# Varying a minibinder against an adenine-specific DNA methylase

The target is an adenine-specific DNA methylase, an enzyme that adds methyl groups to adenines in DNA. The site comprises its N-terminal strand, the following loop and a neighbouring, largely hydrophobic patch of sheet.

Target sequence: MKMNRIWAMPNKNTFTIKPINELVRRVITLEKAKKCLVGCVVIDPFARNSCVADLCDWTNDLDETCDTTHHLESLTFLKSFEDESVDVILFDPPYSPRQISECYKQVGREVHMKDTQSSFYGDRKKEIARVLKPGGKAVCFGWNSGGIGKTSGMELIEVLLVPHGGAHNDTICTVEVKR

Starting 72-residue binder: MKKLIVRVYPNEVAPEYFPVRIDIEYNDQDDVGELFRFVHGLDGVPDKSAESIKALFREFAKENGIELEFLD

In silico complex, binder last:
């Protein structure tokens, strides 16, 4: 198991943070190299205007102004994939119920209690575990190291801790492999 | 036996905020909670020099019965 700690400036565009950008590109590039003869499916259900979108096959954001392939509820997007069809998923949701509420308000949608509860994350993590191939990888981002989870058949293989200083929570990145 | 392999070297990203970055290999994928809490807590230490950070790793490894190796 690898762990890295690198202080870097915060950025609302998570994948522009240098150590995080390097992690994401490395994971995707290595999987594409391993699967160059059969193809590698890479998805991002909360892509925004991702600077790594060129490495992804399917990207989603509820905000229609984002340059993504889909503009669905993230759970609907995930449910559109067949069982064991995805090689790599980038899972960068809003990090708290308050951030979820802000994302819905930004696109002019009502915020319901179910949208801001722990079931928001649990429902999406369940679908992620379903769509990943055996040996497929999930890269998760947030304020904890929980990832998709061991109880969902995932094994934690790497953690990147990115502290930003006292005004901002640390960004914690996990790489997990589906068994 | 639990083993930590640690490299402490200059943080090229933001050296003025934290002068070192830390790369770790740990041979126990299932028991990382204490290691994570220790590494996460390094943000609060007053002396952030490579020497001070390495000394903290030595104390952590000793307290937890972990074999420790530093890489250059």
């Amino acid at each position: 198991m690898k762990m890295n700690r690198i202080w870097a400036m915060p950025n609302k565009n998570t994948f522009t943070i240098k150590p995080i950008n390097e992690l994401v590109r490395r994971v995707i590039t290595l999987e594409k190299a391993k699967k160059c003869l059969v193809g590698c499916v890479v998805i991002d259900p909360f892509a925004r205007n991702s600077c790594v979108a060129d490495l992804c096959d399917w990207t989603n954001d509820l905000d229609e102004t984002c340059d993504t392939t889909h503009h669905l509820e993230s759970l609907t997007f995930l449910k559109s994939f067949e069982d064991e069809s995805v090689d790599v998923i980038l899972f960068d949701p809003p990090y708290s119920p308050r951030q979820i509420s802000e994302c819905y308000k930004q696109v002019g949608r009502e915020v319901h209690m179910k949208d801001t509860q722990s079931s928001f994350y649990g429902d999406r993590k369940k679908e992620i575990a379903r769509v990943l191939k055996p040996g497929g990888k999930a890269v998760c981002f947030g304020w904890n190291s929980g990832g998709i989870g061991k109880t969902s058949g995932m094994e934690l293989i790497e953690v990147l801790l990115v502290p930003h200083g006292g005004a901002h929570n640390d960004t914690i990145c996990t790489v997990e492999v589906k068994r | 036996m639990k083993k930590l392999i640690v490299r402490v070297y200059p943080n090229e990203v933001a050296p003025e905020y934290f002068p070192v970055r830390i790369d770790i290999e740990y041979n126990d994928q299932d028991d990382v909670g204490e290691l994570f809490r220790f590494v996460h807590g390094l943000d609060g230490v007053p002396d952030k020099s490579a020497e001070s950070i390495k000394a903290l790793f030595r104390e952590f490894a000793k307290e937890n019965g972990i074999e420790l190796e530093f890489l250059d």

All structures and outcomes here come from comparing computed predictions, not from measurement. Each variant adds substitutions to the incumbent, the best binder so far. Residues belong to the binder unless labelled as the target's.

## p.Ile22Ala and p.Phe36Trp

This variant is predicted to bind far worse than the start. Ile22 originally pairs backbones with target Arg5 and rests against it, while Phe36, on the first helix, meets target Met3, Ser145, Val159, Leu161 and Ile172. The variant cannot be placed reliably, so both lost packing from alanine and crowding from tryptophan remain possible causes.

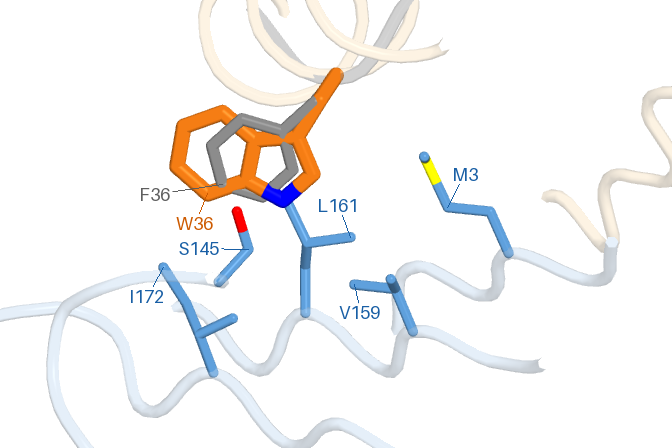
p.Phe36Trp overlaid on the earlier pose, with the old side chain gray, the new orange, and target Met3, Ser145, Val159, Leu161 and Ile172 blue. Each close-up shows one of several predicted models, with close polar atoms joined by dashes; a bond that most other predictions lack is treated as absent in the text.

## p.Asp31Ser and p.His40Tyr

Once these substitutions are introduced, the modelled interaction strengthens. Loop position 31 makes no lasting target contact in either form. On the first helix, His40 touches target Leu161 and hydrogen-bonds to target Asp170, whereas Tyr40 lies against both. The larger ring may cover this surface better, although serine could contribute indirectly. Both substitutions carry forward.

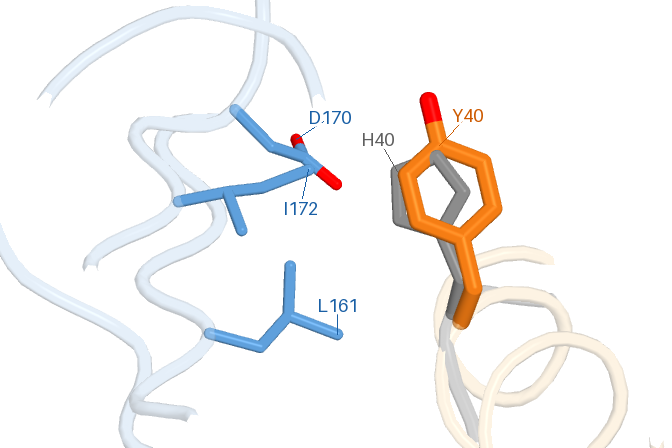
p.His40Tyr beside target Leu161, Asp170 and Ile172.

## p.Tyr17Phe and p.Ile22Trp

Computed affinity falls far below the incumbent's. Tyr17, in a loop, normally contacts target Trp7 and Met9, and Ile22 lies along target Arg5. No dependable complex emerges. Fitting an indole into the paired strand seems more disruptive than removing a hydroxyl, but the effects are not separated.

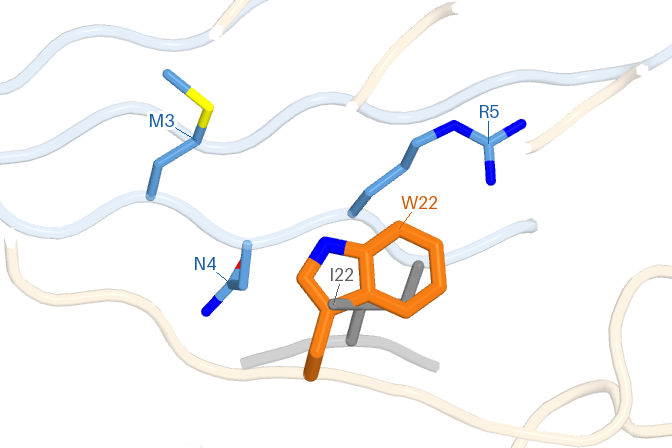
p.Ile22Trp beside target Met3, Asn4 and Arg5.

## p.Ala14Met and p.Asp23Leu

The prediction for this pair is severely impaired binding. In the incumbent, loop residue Ala14 touches target Trp7, and strand residue Asp23 hydrogen-bonds to target Asn4. Methionine may be too long, and leucine's side chain cannot hydrogen-bond, though the variant's placement is too uncertain to confirm either explanation.

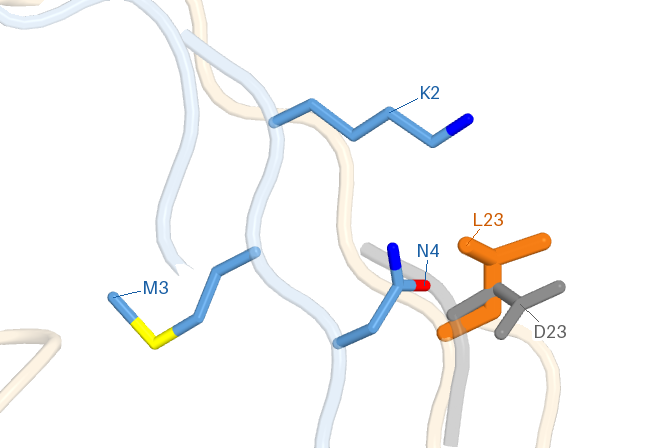
p.Asp23Leu beside target Lys2, Met3 and Asn4.

## p.Phe36Gln and p.Asp43Ser

This variant is expected to bind far worse. Glutamine replaces the ring covering the target's hydrophobic patch with a polar amide, and serine lacks the charge for Asp43's salt bridge to target Arg5. Either could loosen the helix's hold, and no trustworthy binding arrangement is found.

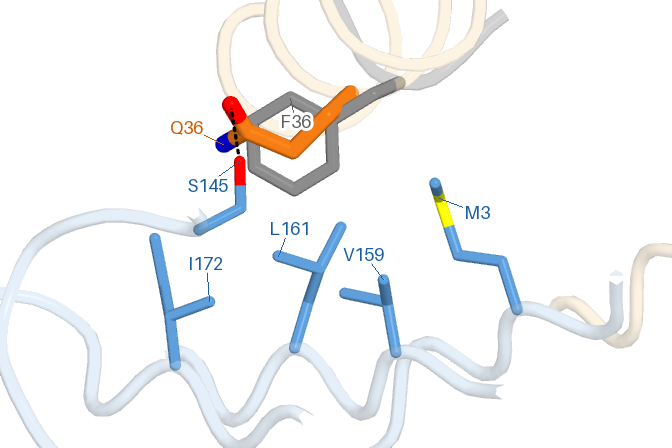
p.Phe36Gln beside target Met3, Ser145, Val159, Leu161 and Ile172.

## p.Gln29Gly and p.Ala50Pro

With these substitutions, the modelled interaction weakens sharply. Glycine removes a loop side chain that leans on target Met1. Ala50 has no steady target contact, but proline could distort the second helix, where it sits. The variant's own contacts cannot be read with confidence.

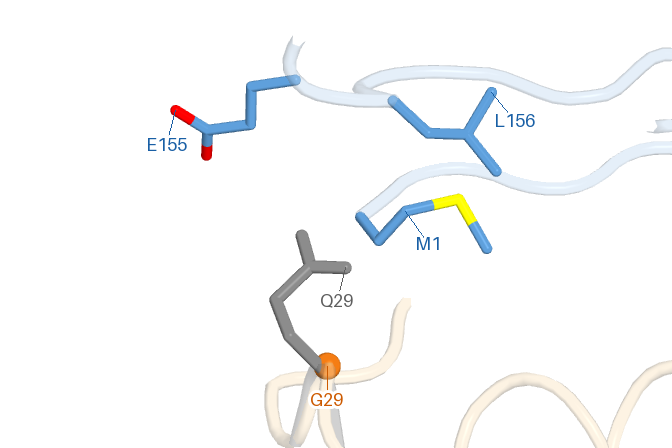
p.Gln29Gly overlaid on the earlier pose, with target Met1, Glu155 and Leu156.

## p.Glu25Val and p.Val39Phe

Computed affinity declines steeply relative to the incumbent. Strand residue Glu25 only grazes target Met1, whereas helix residue Val39 nestles against target Met3 and Arg5. A phenyl ring might overfill that space, but there is no reliable structure in which to check.

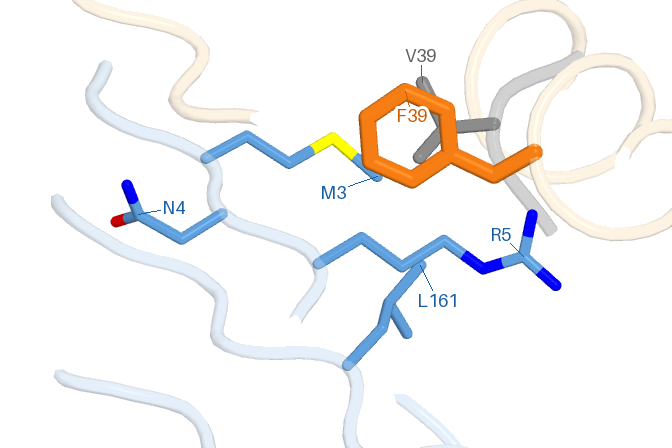
p.Val39Phe beside target Met3, Asn4, Arg5 and Leu161.

## p.Tyr9Leu and p.Tyr17His

The prediction here is improved binding. Position 9, on the first strand, makes no consistent target contact before or after. His17 keeps a ring against target Trp7 but gives up target Met9, while Tyr40 gains contact with target Ile172. A subtle resettling may help, though the contacts do not clearly explain the gain. This variant becomes the incumbent.

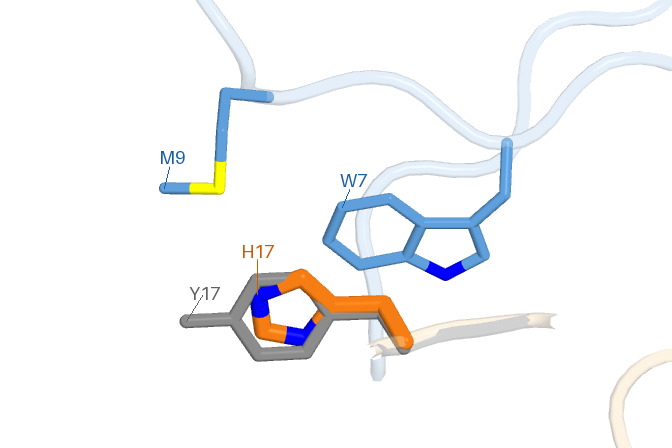
p.Tyr17His beside target Trp7 and Met9.

## p.Asp23Ser and p.Leu42Pro

This variant is predicted to bind far worse. Ser23 preserves the hydrogen bond to target Asn4. Pro42 loses leucine's marginal contact with target Arg5, and neighbouring Asp43 loses its salt bridge to that arginine, which now bonds to the Val45 backbone. Proline lacks the amide hydrogen that helices use, so it plausibly deforms the end of the first helix.

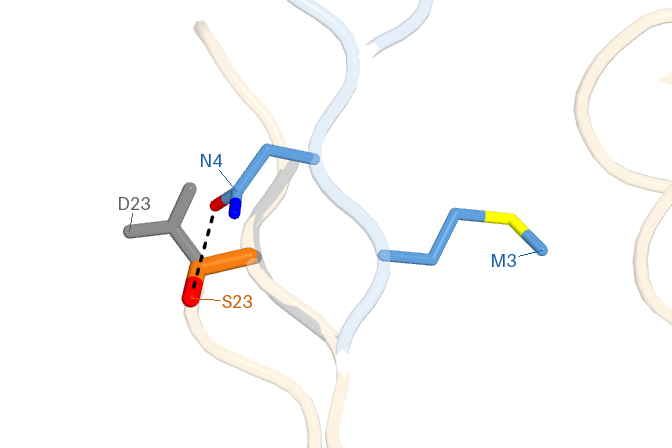
p.Asp23Ser beside target Met3 and Asn4.

## p.Ile24Phe and p.Val39Asp

Once this pair is introduced, the modelled interaction weakens greatly. Phe24 still touches target Met3 but loses isoleucine's backbone pairing with it, and Asp39 abandons valine's contacts with target Met3 and Arg5. The binder shifts, with Phe36 and Tyr40 both leaving target Ile172. Extra bulk in the strand and charge beside a hydrophobic surface are both plausible causes.

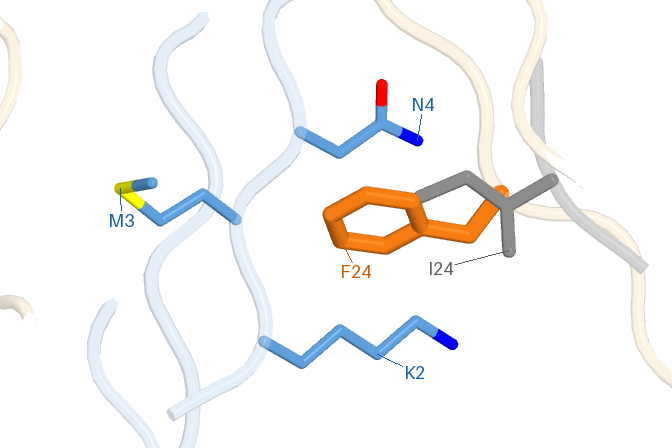
p.Ile24Phe with the old binder overlaid on the new pose, beside target Lys2, Met3 and Asn4.

## p.His17Lys and p.Phe36Ser

Computed affinity drops far below the incumbent's. Lys17 maintains contact with target Trp7, but Ser36 merely brushes target Met3, where phenylalanine spans the hydrophobic patch. Uncovering that patch is the likelier cause, even though Val39 now reaches target Leu161.

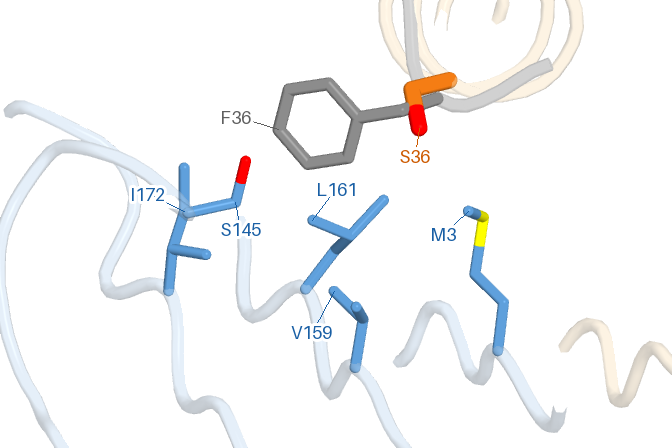
p.Phe36Ser beside target Met3, Ser145, Val159, Leu161 and Ile172.

## p.Leu35Val and p.Val39Trp

The prediction for these helix substitutions is impaired binding. The shorter Val35 nearly loses target Met3. Trp39 keeps valine's contacts and adds target Asn4 and Leu161, but Phe18 leaves target Arg5, and Gln29 leaves target Met1 and Leu156. A large side chain may thus gain local contacts at the expense of the wider fit.

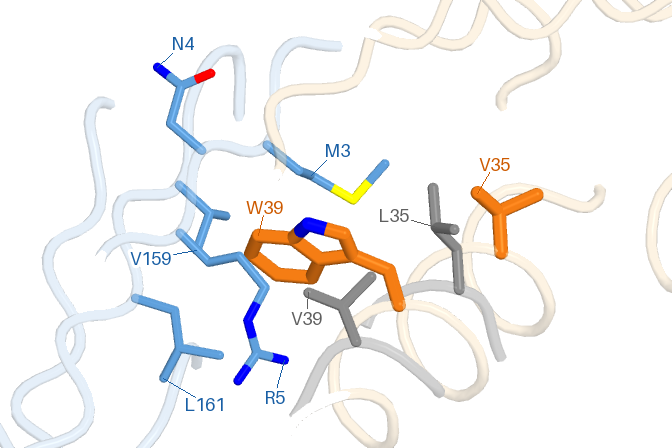
p.Val39Trp and p.Leu35Val beside target Met3, Asn4, Arg5, Val159 and Leu161.

## p.His17Leu and p.Tyr26Phe

This variant is expected to bind far worse. Leu17 still meets target Trp7, and Phe26 retains the backbone bond to target Met1, so local contacts explain little. Elsewhere, Asn11 loses its hydrogen bond to the target Trp7 backbone, Val13 leaves target Ile6, and Gln29 leaves target Met1. The replaced polar groups may help position these loops.

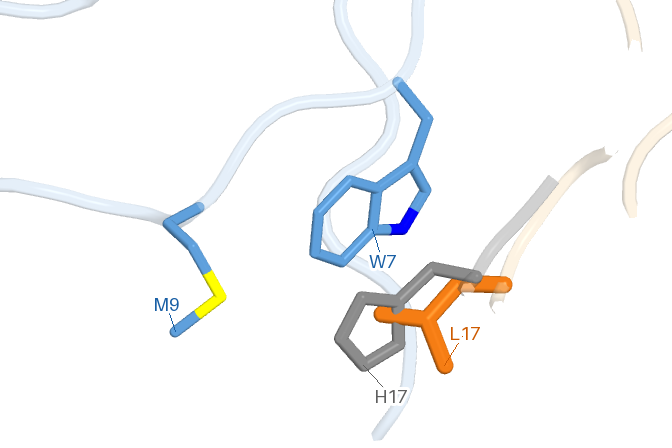
p.His17Leu beside target Trp7 and Met9.

## p.Val13Asp and p.His17Tyr

With these loop substitutions, the modelled interaction weakens. Asp13 trades valine's packing against target Ile6, Ala8 and Pro19 for a salt bridge to target Lys18. The restored Tyr17 still touches target Trp7, but Asn11 loses its bond to that residue. The new charge pair may not repay the lost packing, and the reversion may also cost something.

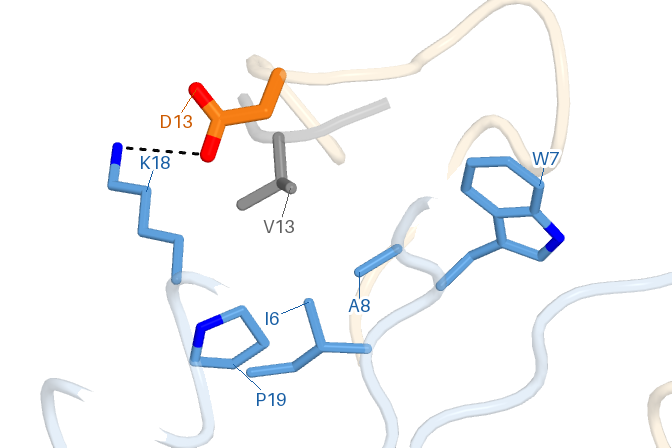
p.Val13Asp beside target Ile6, Trp7, Ala8, Lys18 and Pro19.

## p.Ile24Leu and p.Gln29Trp

Computed affinity declines relative to the incumbent. Leu24 preserves both backbone pairing and packing with target Met3. Trp29 touches target Met1 and Leu156 but loses glutamine's hydrogen bond to the latter's backbone. Leu35 also leaves target Met3, and Tyr40 leaves target Ile172, suggesting a less snugly seated helix.

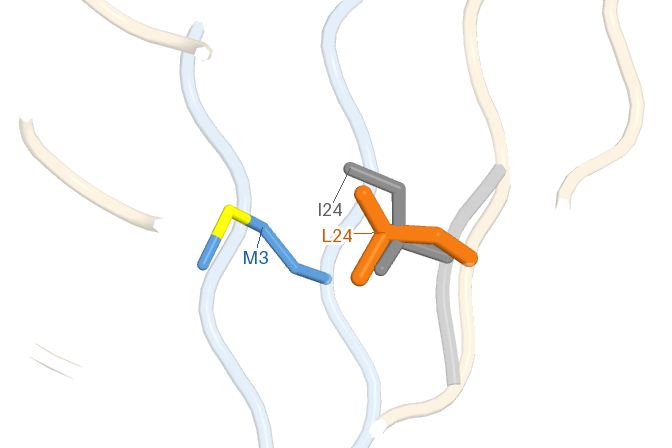
p.Ile24Leu beside target Met3.

## What this target wants from a binder

The best design carries p.Tyr9Leu, p.Tyr17His, p.Asp31Ser and p.His40Tyr. It is predicted to bind far better than the start, with a confidently modelled interface.

Final sequence: MKKLIVRVLPNEVAPEHFPVRIDIEYNDQDSVGELFRFVYGLDGVPDKSAESIKALFREFAKENGIELEFLD

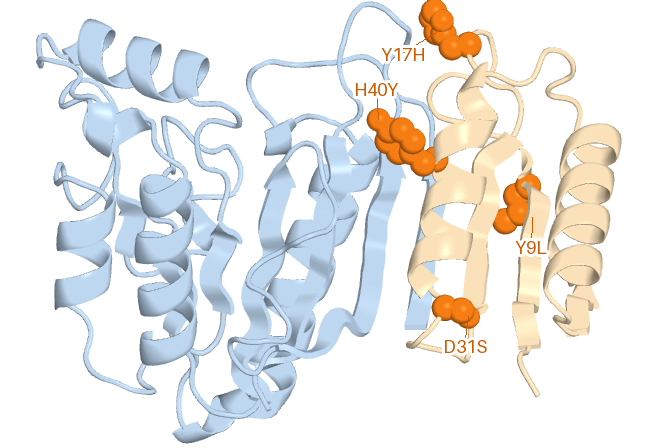
The final complex, with the target pale blue, the binder pale orange and side chains differing from the start as orange spheres.

The predictions favor a strand whose positions 22, 24 and 26 pair backbones with target Arg5, Met3 and Met1, keeping isoleucine at 22 and 24 and tyrosine at 26. Alongside it, they favor a helix that covers the hydrophobic patch with Leu35, Phe36, a compact Val39 and Tyr40, and offers acidic Asp43 to target Arg5. In the loops, the preferred combination has small nonpolar residues at 13 and 14, histidine at 17 against target Trp7, and the amides of Asn11 and Gln29 bonding to the target's backbone.

Because substitutions come in pairs, these individual preferences are inferences. Taken together, the predictions argue against proline in the helices, bulky aromatics at 22, 24 or 39, replacing Phe36, and negative charge at 13 or 39.